Researcher: The target is a DUF7668 domain-containing protein from Pseudomonas: MNSGQLAYGLRAYVKVKQLVITINQRDSQALQRDFGISTAVADEIYEAIDDYFDRGTKVSICPEMEAFESRGKQRPFVDVYETDDGALGLECILFADGEPSEAILHVEVSETDSQLSLYYKYIGS

The starting minibinder is: PTEEERDEMTLDALFDTLETLYITLRNVKKAYKAAGNKDEDLKAAIKSLEEAISITVDMIIALKTEMKKKRAQQ

Backbone model:
């Protein structure tokens, strides 16, 4: 992983961390304001979270120091790939009360006018 | 520079700091492994770097949140 790749990845990680914090707060207004996520899509996100996790579970992504570390044969906590359109795709294992779970957050990040835009895709396994 | 321009410069510096801390942590972990995973000074350095990374991420998120609030008030 080169310097430019790491720098971009860290910016993307921070954006995803903000998204997951906002989801965990169930703040639909912030989801719309800060991530362009409609109320309908926010409700889909909450339904997915409720399907995977018990009520009261603290949902997060991995600690920042572990995000891009190799885990041998296991999937990295933040799995990064380049899409056909040149965006950066991220598959982020969701943590439940500090432990990794089977739920994976799928997002894309792209840069327009020197600003990172995050696009929610889905939560699944 | 304007307040917004200063905030953007600060944000850029925090991301540069975060990248530097991450690279440094990786290198200190390499040194720790080469020393047999027993060097107490290197172990303490790893812990300090992990804490600095966590703090830097928190600062970035706080600053980004404040910058969004300022833009919404305009």
């Amino acid at each position: 992983m080169n310097s430019g790749q790491l720098a971009y990845g860290l910016r993307a990680y921070v954006k995803v961390k903000q998204l997951v914090i906002t989801i965990n707060q169930r703040d639909s207004q912030a989801l719309q304001r800060d991530f362009g996520i409609s109320t309908a899509v926010a409700d889909e996100i909450y339904e997915a979270i409720d399907d995977y996790f018990d009520r009261g579970t603290k949902v997060s992504i991995c600690p920042e120091m572990e995000a891009f570390e190799s885990r041998g044969k296991q999937r990295p906590f933040v799995d990064v790939y380049e899409t056909d359109d040149g965006a950066l795709g991220l598959e982020c294992i969701l943590f439940a009360d500090g432990e990794p779970s089977e739920a994976i957050l799928h997002v894309e990040v792209s840069e327009t006018d020197s600003q990172l835009s995050l696009y929610y895709k889905y939560i699944g396994s | 520079p304007t307040e917004e321009e200063r905030d953007e410069m600060t944000l850029d510096a925090l991301f540069d700091t975060l990248e530097t801390l991450y690279i440094t942590l990786r290198n200190v972990k390499k040194a720790y492994k080469a020393a047999g995973n027993k060097d107490e000074d290197l172990k303490a350095a790893i812990k300090s770097l992990e804490e600095a990374i966590s703090i830097t991420v928190d600062m970035i998120i706080a600053l980004k949140t404040e910058m969004k609030k300022k833009r919404a008030q305009q």

Modeller: Every structure and outcome here is a prediction, and none rests on a binding measurement.

Researcher: The first candidate is Ile61→Ser, in the binder's second helix. The isoleucine rests against the target's Lys17 and Gln18. What happens?

Modeller: It is expected to reduce affinity greatly. Serine only grazes target Val14, and binder Lys64 loses target Gln18. A small polar group probably cannot cover the surface that isoleucine does.

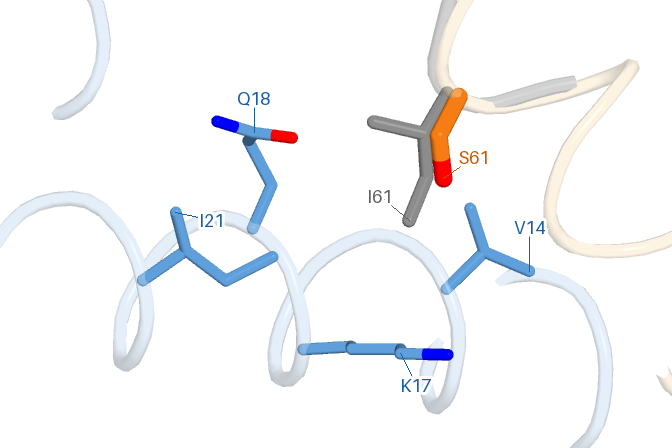
Ile61→Ser, with the old side chain gray, the new one orange, and target Val14, Lys17, Gln18 and Ile21 blue. Here and below, any dashes link polar atoms that lie close in one sampled model; the discussion ignores those that don't recur across predictions.

Researcher: What about Phe15→Leu with Tyr22→Leu, in the first helix? Phe15 touches target Arg11 and Val14. Tyr22 touches target Leu6, Leu10, Met65 and Phe68, hydrogen-bonding to the backbone of the last two.

Modeller: The pair is far inferior by the score. No reliable binding pose emerges, and neither replacement can be blamed individually.

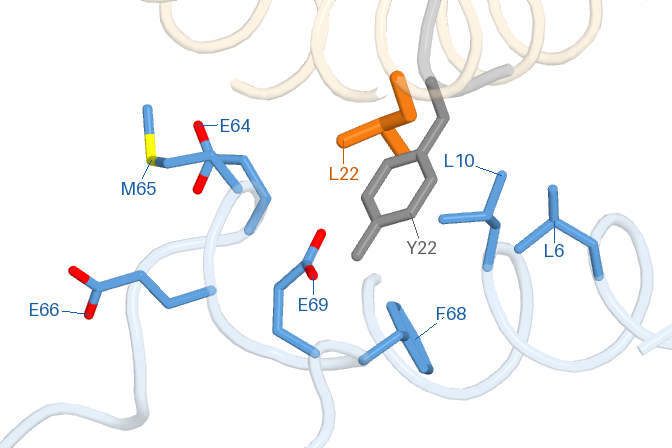
Tyr22→Leu, with target Leu6, Leu10, Met65 and Phe68.

Researcher: And Glu50→Phe, where the second helix meets target Met65?

Modeller: It is computed to be strongly unfavorable. The binder cannot be placed with confidence, so contacts offer no explanation.

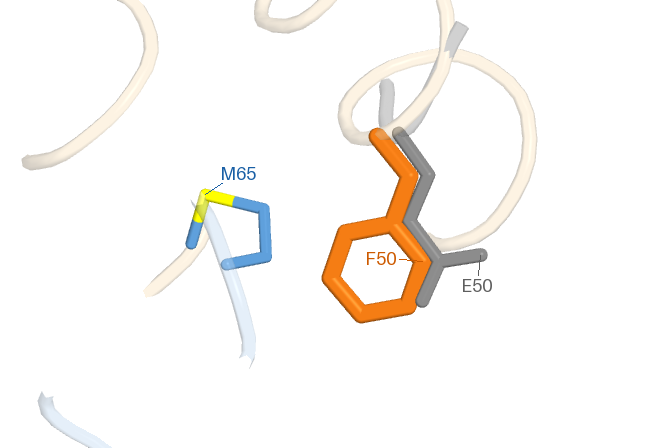
Glu50→Phe, with target Met65.

Researcher: Suppose Tyr22→Ala removes the ring lying against target Leu6, Leu10, Met65 and Phe68?

Modeller: Affinity is expected to fall sharply. Alanine scarcely reaches target Leu10 and lacks tyrosine's hydrogen bonds, suggesting that this site needs a longer side chain.

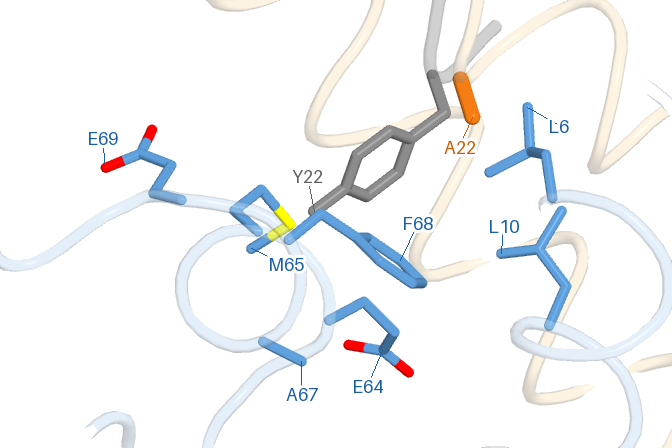
Tyr22→Ala, with target Leu6, Leu10, Met65 and Phe68.

Researcher: How does Glu50→Val fare, at the contact with target Met65?

Modeller: By the score, it is inferior to the starting design, still the running best. Valine also touches Met65, so the contacts leave this unexplained. With both hydrophobic replacements losing, the position may prefer a polar residue.

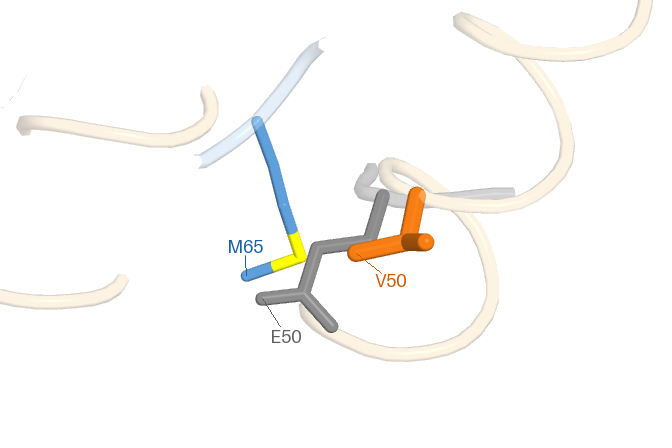
Glu50→Val, with target Met65.

Researcher: Next are Ser54→His and Lys68→Arg, in the second helix. Ser54 grazes target Glu64, while Lys68 touches target Asp34 near the like-charged target Lys15.

Modeller: Together they are computed to be unfavorable. Histidine hydrogen-bonds to Glu64 and arginine forms a salt bridge with Asp34, but the positive charge remains near Lys15, and binder Tyr22 loses target Met65. That loss may outweigh the new bonds.

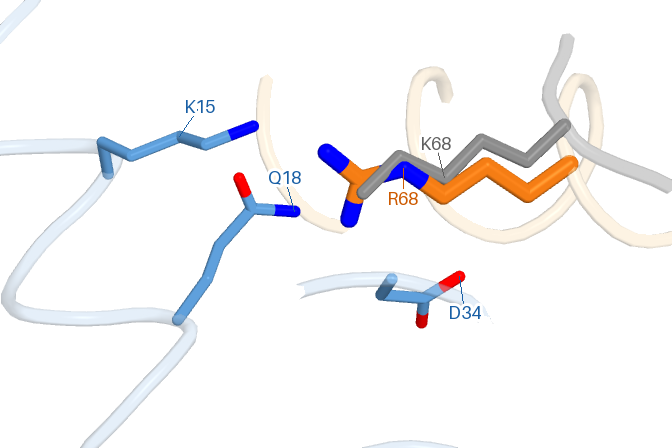
Lys68→Arg, with target Lys15, Gln18 and Asp34.

Researcher: What of Phe15→Val alone, where the ring covers target Arg11 and Val14?

Modeller: It is far inferior by the score, with no dependable pose. Valine is plausibly too short to span those residues, and it suits helices less well.

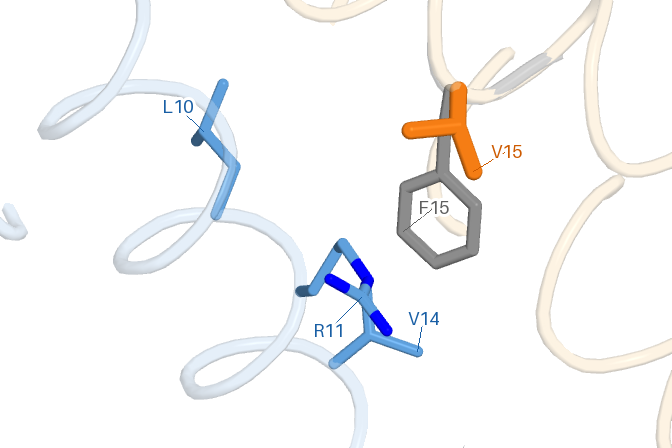
Phe15→Val, with target Leu10, Arg11 and Val14.

Researcher: In the first helix, Leu25 only brushes target Met65. What does Leu25→Phe do?

Modeller: It is expected to enhance affinity and joins the running best. The ring settles against Met65, while binder Tyr22 gains a hydrogen bond and binder Lys29 a salt bridge, both to target Glu69. Methionine pairs well with aromatic rings, and the extra reach probably closes a gap.

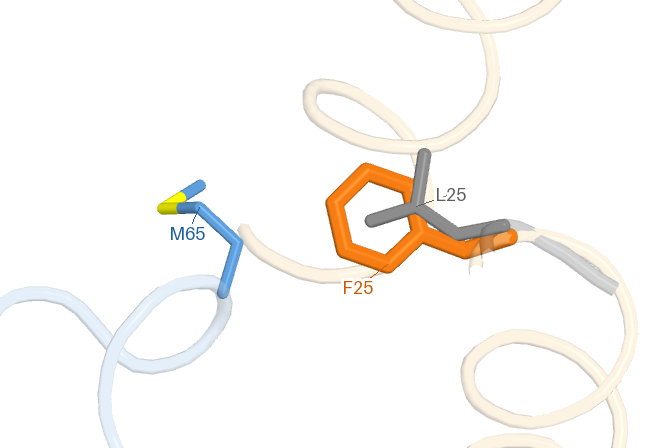
Leu25→Phe, with target Met65.

Researcher: Binder Tyr22 now touches target Leu6, Met65, Phe68 and Glu69, with several hydrogen bonds. What about Tyr22→Met?

Modeller: It is about level by the score, so tyrosine stays. Methionine keeps only the Met65 contact, making the tie hard to explain. With binder Phe25 present, a long hydrophobic side chain may suffice.

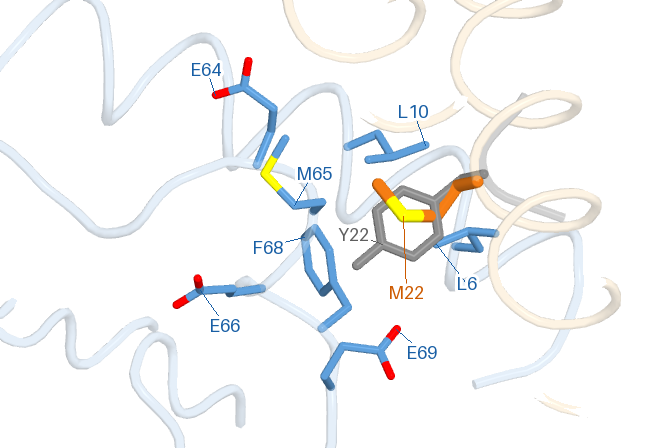
Tyr22→Met, with target Leu6, Met65, Phe68 and Glu69.

Researcher: Take Ile53→Met with Lys64→Met, in the second helix. Ile53 touches target Glu64, and the binder's Lys64 touches target Gln18, close to target Lys15.

Modeller: This candidate is superior by the score, and both replacements carry forward. Binder Met53 lies against target Met65, which binder Tyr22 gives up, and binder Met64 against target Lys15 and Gln18. Relieved charge repulsion and new packing may both help, but their shares cannot be separated.

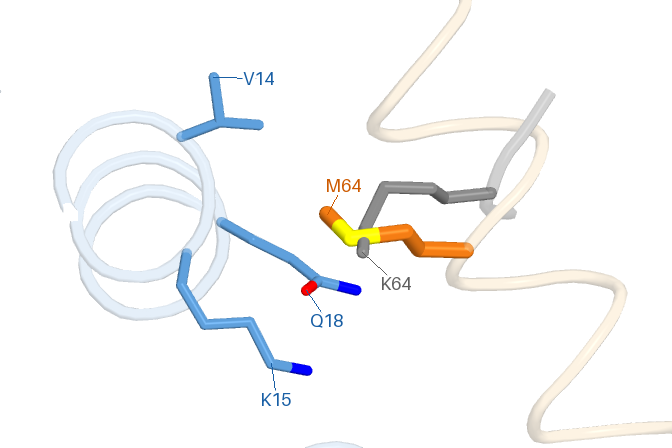
Lys64→Met, with target Val14, Lys15 and Gln18.

Researcher: And Lys68→Ser, where the lysine leans on target Asp34?

Modeller: It is computed to be favorable and enters the running best. Serine hydrogen-bonds to Asp34. A neutral donor probably suits an acidic partner that has positive target residues nearby.

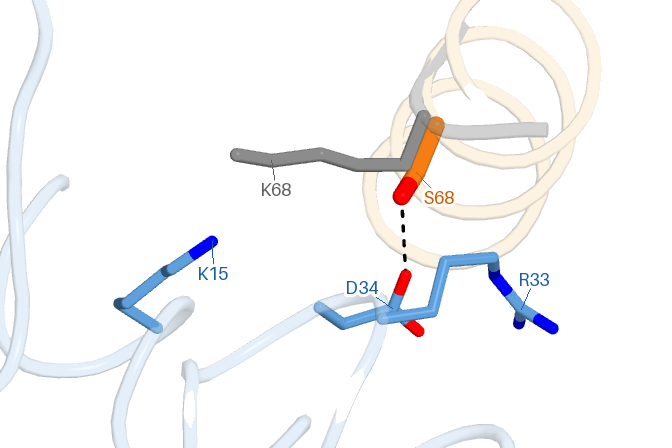
Lys68→Ser, with target Lys15, Arg33 and Asp34.

Researcher: What follows from Leu18→Val with Ile61→Thr? Leu18, in the first helix, touches target Leu10, and Ile61 now touches target Val14, Lys17 and Gln18.

Modeller: A large reduction in affinity is expected. Valine hardly reaches Leu10, threonine meets target Ile21 instead, and binder Val57 loses target Val14. Shrinking both side chains likely loosens the hydrophobic center of the interface.

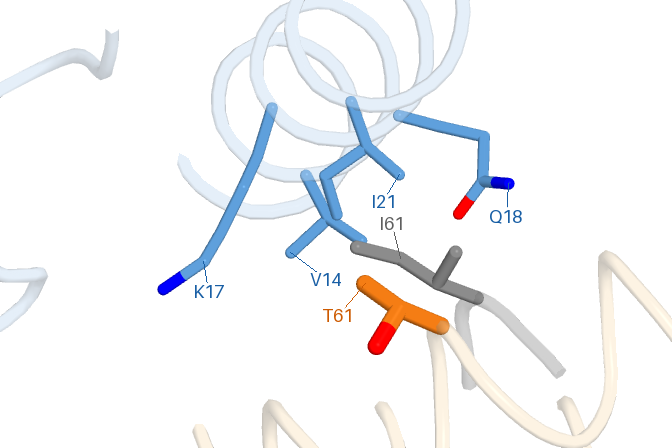
Ile61→Thr, with target Val14, Lys17, Gln18 and Ile21.

Researcher: How about Lys29→His with Ser68→Tyr? Lys29, in the first helix, forms the salt bridge to target Glu69, and Ser68 bonds to target Asp34.

Modeller: The pair is inferior by the score. Tyrosine rests on Asp34 and hydrogen-bonds to target Lys15, but histidine finds no stable partner. The lost salt bridge may be responsible, though neither replacement is isolated.

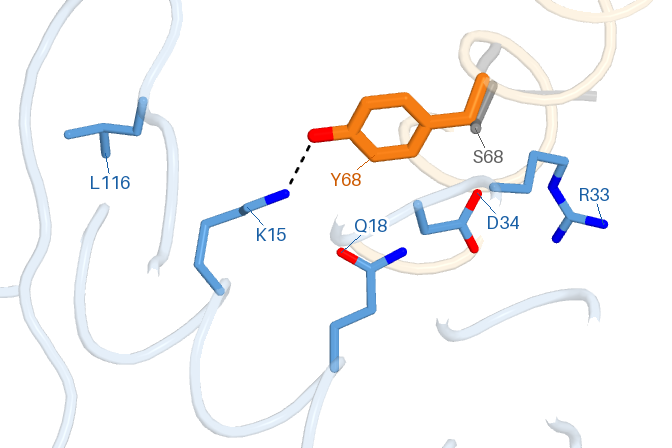
Ser68→Tyr, with target Lys15, Gln18, Arg33 and Asp34.

Researcher: And Ser68→Gln alone, at that hydrogen bond to target Asp34?

Modeller: Predicted affinity is essentially unchanged, and serine stays. Glutamine touches Asp34 and bonds to its backbone and to target Gln18, consistent with either neutral donor serving here.

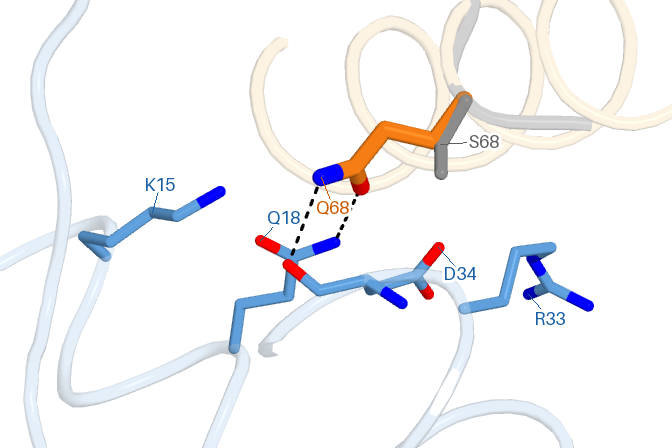
Ser68→Gln, with target Lys15, Gln18, Arg33 and Asp34.

Researcher: Consider Leu18→Ile with Ser54→Tyr. Leu18 sits against target Leu10, and Ser54 now has a backbone hydrogen bond with target Glu64.

Modeller: They are computed to be unfavorable. Isoleucine only skims target Leu10 and Val14, tyrosine only skims target Lys17 and Glu64, and binder Ile61 loses Val14. Trading two firm contacts for marginal ones is the likely cost.

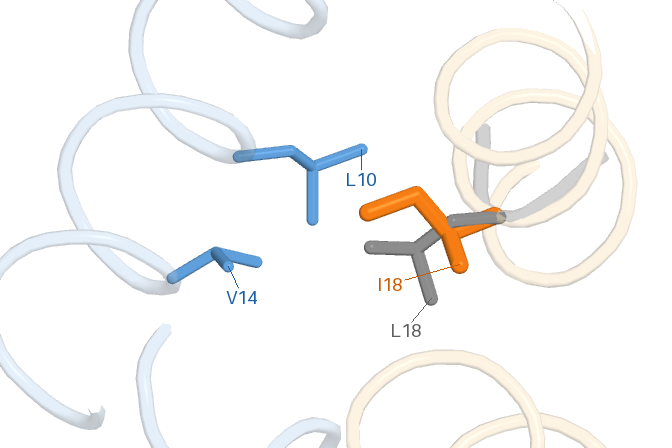
Leu18→Ile, with target Leu10 and Val14.

Researcher: What does Phe25→Pro do, where the ring lies on target Met65?

Modeller: It is expected to reduce affinity. Proline still touches Met65, but binder Tyr22 and Lys29 lose their bonds to target Glu69. Lacking a backbone amide hydrogen, proline may distort the first helix.

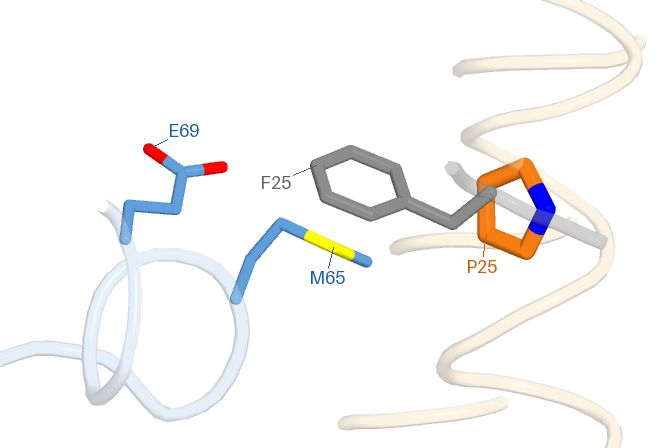
Phe25→Pro, with target Met65 and Glu69.

Researcher: And Phe15→Trp, at the contact with target Arg11 and Val14?

Modeller: By the score it is inferior. Tryptophan keeps both contacts, but binder Asp12 loses its salt bridge to Arg11, and binder Met53 loses target Met65. The larger ring may shift how the binder sits.

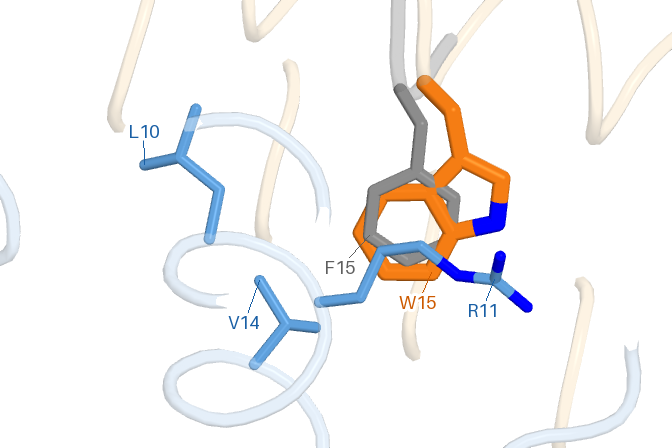
Phe15→Trp, with target Leu10, Arg11 and Val14.

Researcher: Which candidate is best overall?

Modeller: The one carrying Leu25→Phe, Ile53→Met, Lys64→Met and Lys68→Ser. It is far superior to the start by the score, and its interface is predicted with confidence.

Its sequence is: PTEEERDEMTLDALFDTLETLYITFRNVKKAYKAAGNKDEDLKAAIKSLEEAMSITVDMIIALMTEMSKKRAQQ

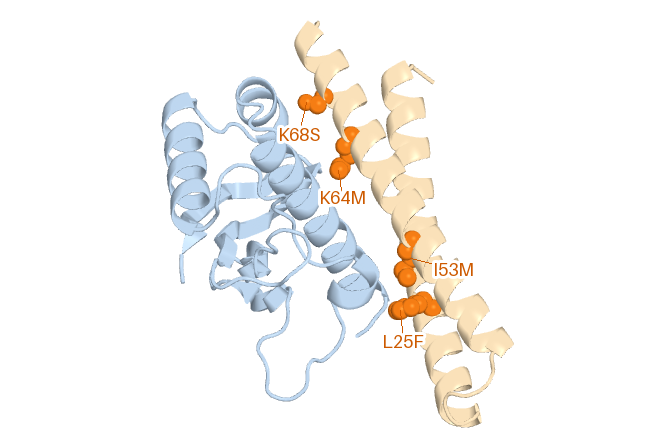
The final complex, with the target pale blue, the binder pale orange, and side chains that differ from the start as orange spheres.

Researcher: What does this target want from a binder?

Modeller: The predictions favor well-fitted hydrophobic cover for the target helix bearing Leu10, Arg11, Val14 and Gln18, supplied by binder Phe15, Leu18 and Ile61. Binder position 22 needs a substantial side chain, either tyrosine or, alongside Phe25, methionine. Around target Met65, they favor binder Phe25 and a retained Glu50, with Met53 supported only in combination with Met64.

At the edges, they favor a neutral hydrogen-bond donor at binder position 68 for target Asp34, and probably salt bridges from binder Asp12 and Lys29 to target Arg11 and Glu69, respectively. In the binder, they argue against shrinking or enlarging Phe15, alanine at 22, proline at 25, hydrophobic residues at 50, small polar residues at 61 and, more tentatively, positive charge near target Lys15.